Target, a DUF4142 domain-containing protein from Acetobacteraceae: MIGAATLLLCACTPDYPKLPPLPAKAAPFSTADAAFLQQANEHDLTEAAMAKLADDHARSSDVKALGARSATDYEAHRKTLASLADKHGLALTDTLMAKDQERVDRLSGLHGRAFDRAYVEAMEREAKSVQPVITTTYTTTKDSDVKAAATAMQKLDQRSISSAYSWLPQLSTRKYGKSAR

Starting design, a three-helix minibinder of 64 residues: MSERQRGRVAQILSEAAKALRERGQAGDLDEAIYLLLHWIKEAKDEETRRAVRIALEIVRELRQ

The site combines loops and helices. Binder helix 1 follows a proline-rich target loop from D15 to P23. Helix 2 lies across the target helix bearing T31, A34 and A35 and the loop from G89 to L92. Helix 3 reaches target Q38, Q39 and E42 and the stretch from M97 to K99. All structures and binding effects described here are computed, and none has been measured.

## Round 1: R60K

With R60K, predicted affinity is lower. The arginine, on binder helix 3, forms a salt bridge with target E42 and rests against Q38, Q39 and E42. Lysine keeps the bridge but loses the packing, which suggests that charge is only part of what arginine supplies.

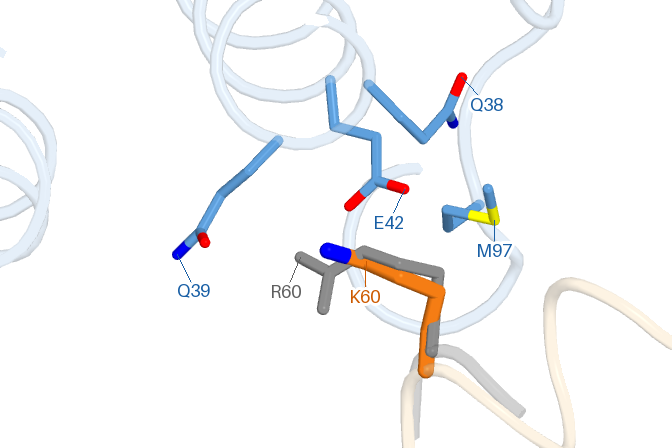
R60K beside target Q38, Q39 and E42, with the old side chain gray, the new one orange and target residues blue. Each close-up shows one of several predicted models, with close polar atoms joined by dashes; some don't hold up in repeat predictions, and the text doesn't count them.

## Round 2: D30S

D30S is predicted to be severely damaging. The aspartate sits early in helix 2, against target T31 and A35, and the serine variant has no reliable placement on the target. Serine is shorter and uncharged, but the contacts do not reveal which difference matters.

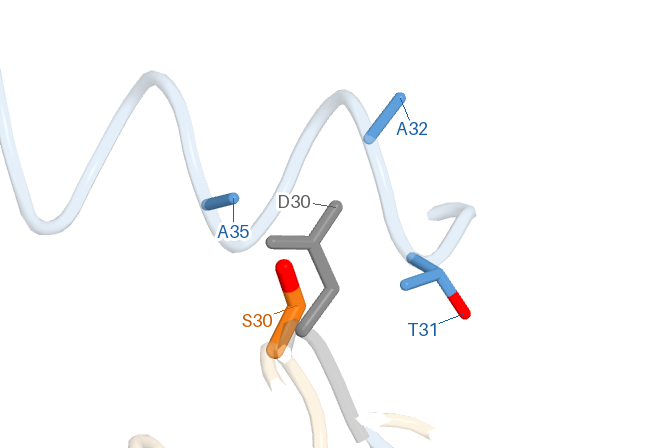
D30S with target T31, A32 and A35.

## Round 3: Y34A

Predicted affinity is far lower for Y34A. From helix 2, the tyrosine touches target P23, T31, A34 and L90, spanning both loops and the helix. Alanine yields no convincing complex, plausibly because a methyl group cannot fill the space where these segments meet.

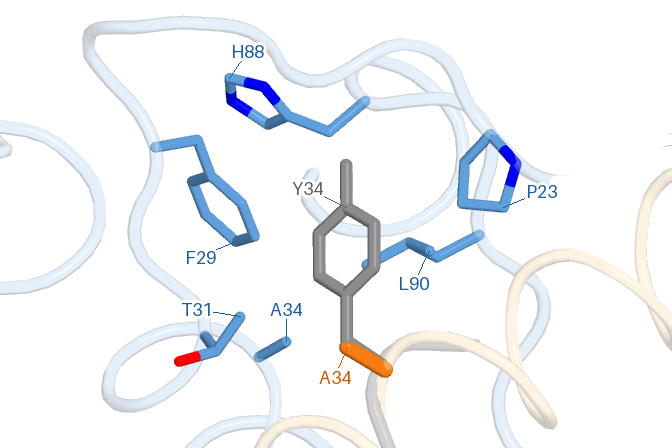
Y34A overlaid on the parent's pose, among target P23, T31, A34 and L90.

## Round 4: I33A/R60H/Q64K

Together, I33A/R60H/Q64K are predicted to be very damaging. In the parent sequence, I33 on helix 2 contacts target A35, R60 pairs with target E42, and the terminal Q64 hydrogen-bonds to target K99. The variant's binding mode is uncertain. Lost packing and a lost charge pair could both contribute, but no single mutation can be blamed.

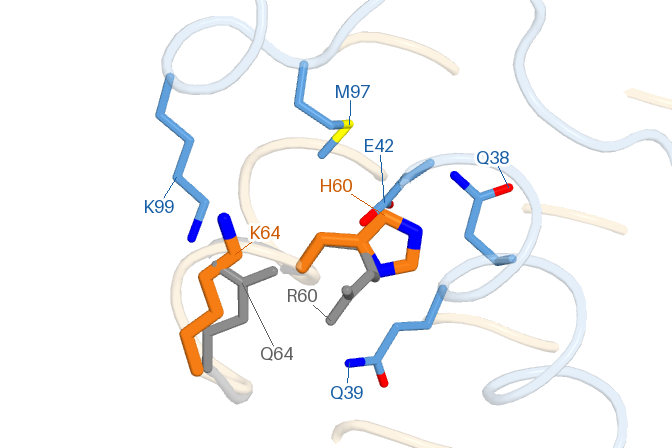
R60H/Q64K overlaid on the parent's pose, near target Q38, Q39, E42 and K99.

## Round 5: R8K

R8K gives higher predicted affinity, and this variant replaces the starting design as the parent sequence. The arginine on helix 1 lies against target Y16, P17 and L19, with hydrogen bonds to Y16 and the P17 backbone. Lysine makes no persistent contact. The binder also shifts, so that its R4 loses target Y16 and its I12 loses target L19. These losses do not explain the improvement.

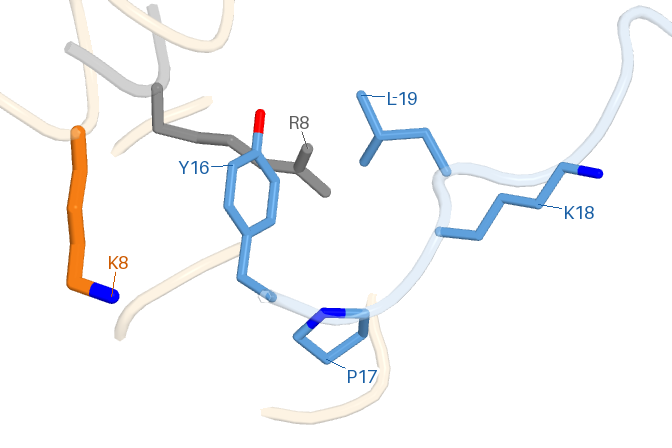
R8K alongside target Y16, P17, K18 and L19.

## Round 6: I40L

I40L is predicted to be advantageous and is carried forward. Isoleucine at this helix 2 position touches only target A91, whereas leucine also reaches L92 and T93. Moving the branch point away from the backbone probably fits the same hydrophobic bulk more closely to the loop. Elsewhere, binder K8 gains contact with target Y16, while binder E31 loses a hydrogen bond to target T31 and binder L56 leaves target Q38.

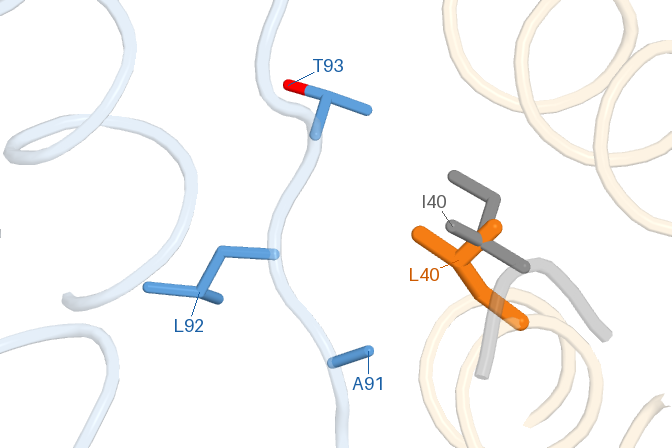
I40L next to target A91, L92 and T93.

## Round 7: Y34K

Y34K leaves predicted affinity far lower. The ring that lies among target P23, T31, A34 and L90 becomes a flexible, charged chain, and no dependable pose emerges. Taken with the alanine result, this suggests that the largely nonpolar junction needs a broad surface that length alone cannot provide.

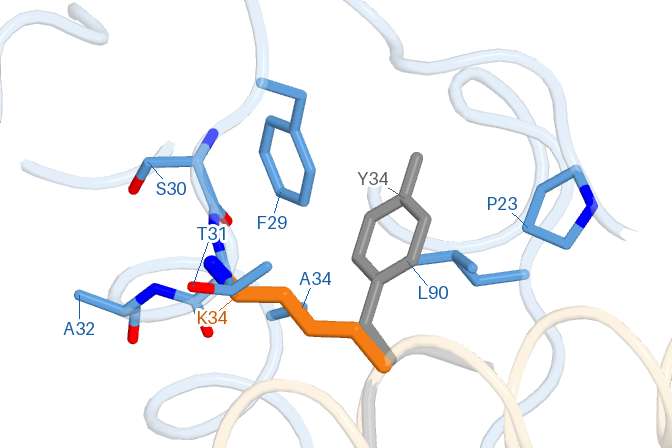
Y34K superimposed on the parent's pose, with target P23, T31, A34 and L90.

## Round 8: Y34F/L37G/W39G

The combination Y34F/L37G/W39G is predicted to be highly damaging. Binder Y34 loses only its hydroxyl, but the glycines remove the side chains of L37, which contacts target A34, Q38, L90 and L92, and W39, which covers target L19 and P20. The complex can no longer be modelled with confidence. Lost packing and a less stable helix 2 are both plausible, and the effect of Y34F alone remains unknown.

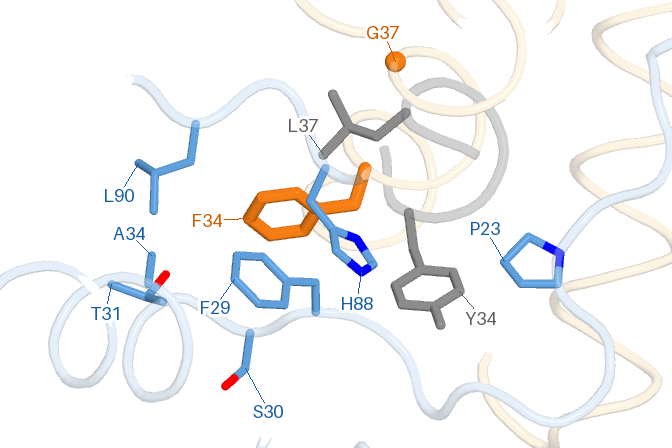
Y34F/L37G with target P23, T31, A34 and L90.

## Round 9: K41A

For K41A, predicted affinity is much lower. This lysine, late in helix 2, runs along target G89, L90 and A91 and forms a salt bridge with D86. Alanine has neither the reach nor the charge, which may be why the variant finds no well-defined position.

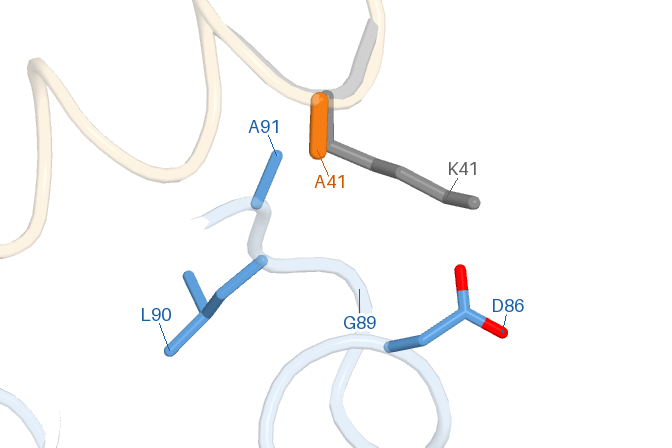
K41A laid onto the parent's pose, beside target D86, G89, L90 and A91.

## Round 10: H38Y

Predicted affinity is higher with H38Y, which joins the parent sequence. The histidine on helix 2 touches target P23. Tyrosine keeps that contact, adds L22 and hydrogen-bonds to the P21 backbone, so the larger ring appears to suit the proline-rich loop. Its neighbours adjust too: binder W39 gains target L22, while binder E31 loses target T31 and binder Y34 loses target P23 and A34.

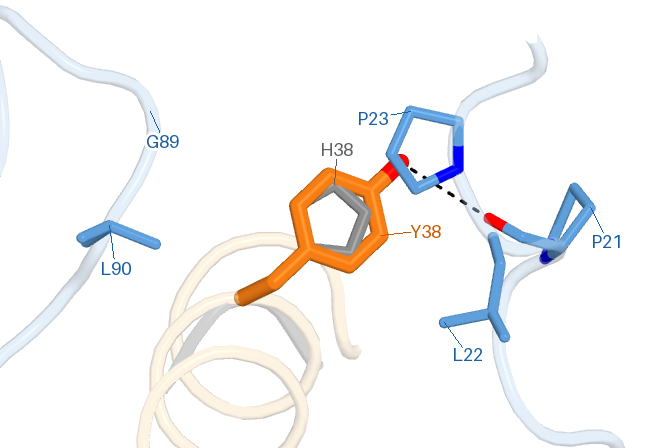
H38Y near target P21, L22 and P23.

## Round 11: L37Y

L37Y is predicted to be strongly damaging. The leucine nestles among target A34, Q38, L90 and L92, while its backbone hydrogen-bonds to that of A91. With tyrosine there is no trustworthy pose. The likely reason is that a long, rigid ring with a polar tip fits poorly between the target's helix and loop.

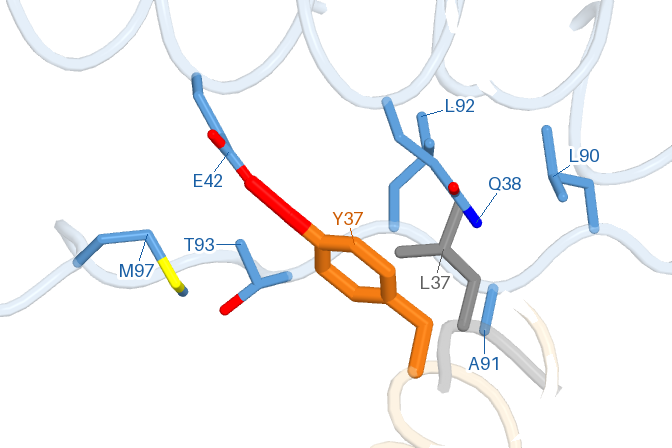
L37Y amid target Q38, L90, A91 and L92.

## Round 12: K8R/Q25L/R53K

K8R/Q25L/R53K brings higher predicted affinity, and all three mutations are kept. On helix 3, R53 only grazes target T93 to T95, whereas lysine settles against T93, T95 and M97 and hydrogen-bonds to T95 and the L96 backbone. The restored R8 retains the interactions K8 has by now with target Y16 and P17, and adds packing against P17 and L19. Binder loop position 25 makes no lasting contact as either residue.

Binder Q11 also picks up target Y16, and binder A19 and R23 pick up target L22, although binder Y38 loses its hydrogen bond to P21. R53K is a tempting explanation, since R8K alone was favored earlier, but the contributions cannot be separated.

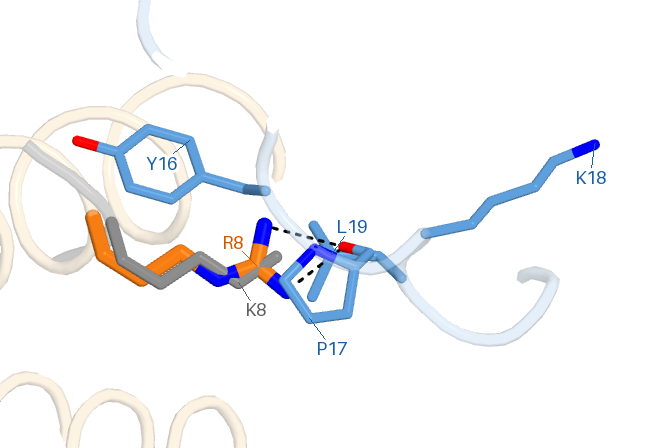
K8R with target Y16, P17, K18 and L19.

## Round 13: E61Y

E61Y is predicted to be tolerated, with little change either way, and is not adopted. The glutamate near the end of helix 3 leans on target K99, while tyrosine finds no stable partner. That peripheral contact therefore seems to contribute little.

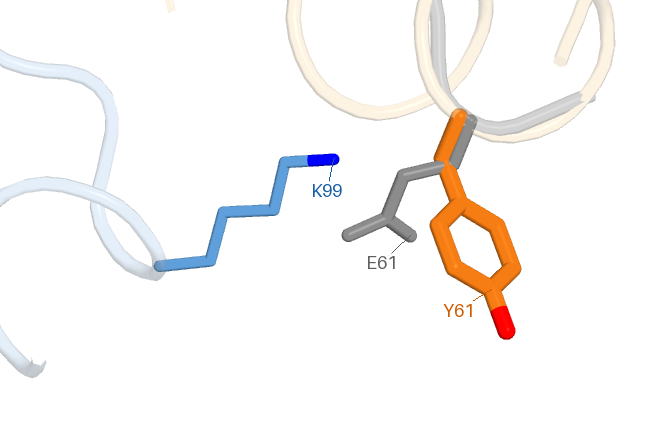
E61Y and target K99.

## Round 14: K41Q

Predicted affinity is far lower with K41Q. Glutamine retains much of the length that lysine lays along target G89 to A91, but it cannot form the salt bridge with D86, and the variant has no reliable pose. Since alanine fares similarly, the positive charge is probably important.

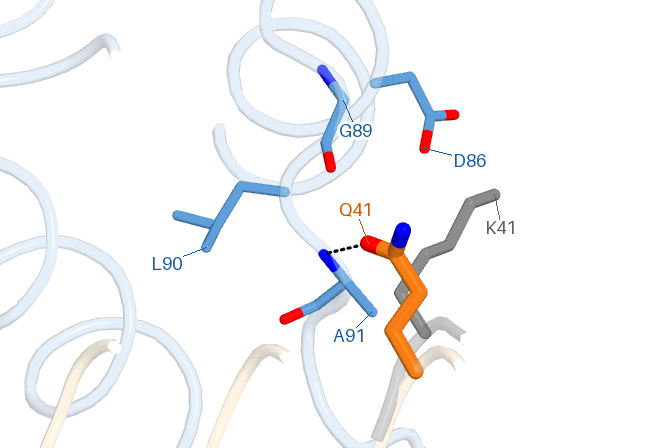
K41Q beside target D86, G89, L90 and A91.

## Round 15: E57D

E57D leaves predicted affinity essentially unchanged, so the parent sequence stays. On helix 3, the shorter aspartate gives up packing against target A98 but still touches M97 and hydrogen-bonds to the A98 backbone. New contacts from binder D30 to target A35 and binder L56 to target T93 may offset the loss.

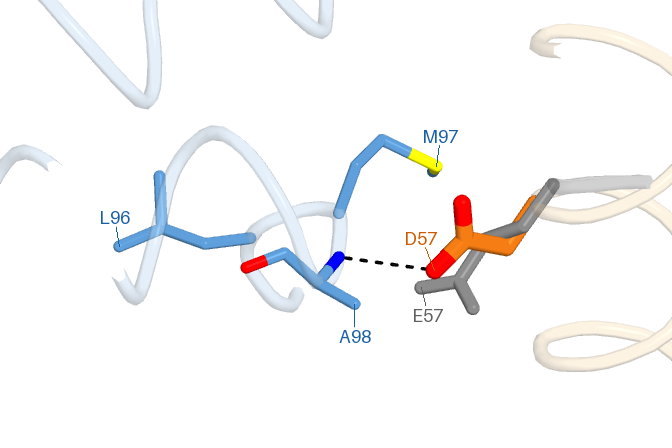
E57D near target L96, M97 and A98.

## The final design and what the target favors

The best design comes from round 12. It carries Q25L/H38Y/I40L/R53K relative to the start, and its predicted affinity is far higher.

Final sequence: MSERQRGRVAQILSEAAKALRERGLAGDLDEAIYLLLYWLKEAKDEETRRAVKIALEIVRELRQ

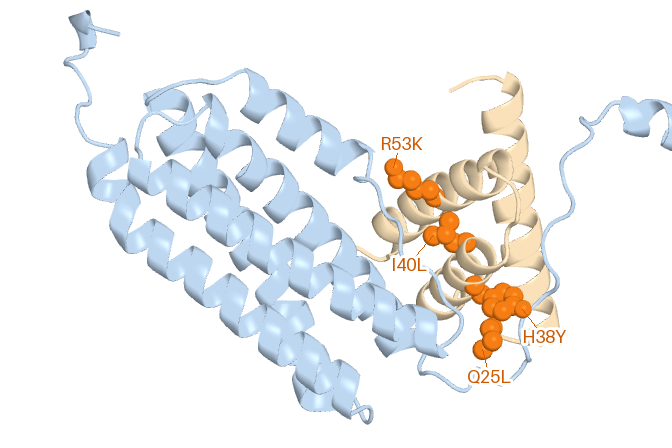
The final complex, with the target pale blue, the binder pale orange and side chains that differ from the start as orange spheres.

The predictions favor an interface centred on binder helix 2. They call for tyrosine at 34, where the target's loops and helix meet, leucine at 37 against target L90 and L92, and lysine at 41 to pair with target D86. Aspartate is strongly preferred to serine at 30. Tyrosine at 38 against the proline-rich loop and leucine at 40 along target A91 to T93 each raise predicted affinity.

On helix 3, arginine is favored over lysine at 60, opposite target E42. Lysine at 53 fits well along target T93 to M97, though its benefit is seen only in combination. Binder positions 57 and 61 tolerate the mutations tried, and the choice between arginine and lysine at 8 is unsettled. The predictions argue against a small or positively charged residue at 34, a bulky ring at 37, a neutral residue at 41, and stripping several packing side chains at once.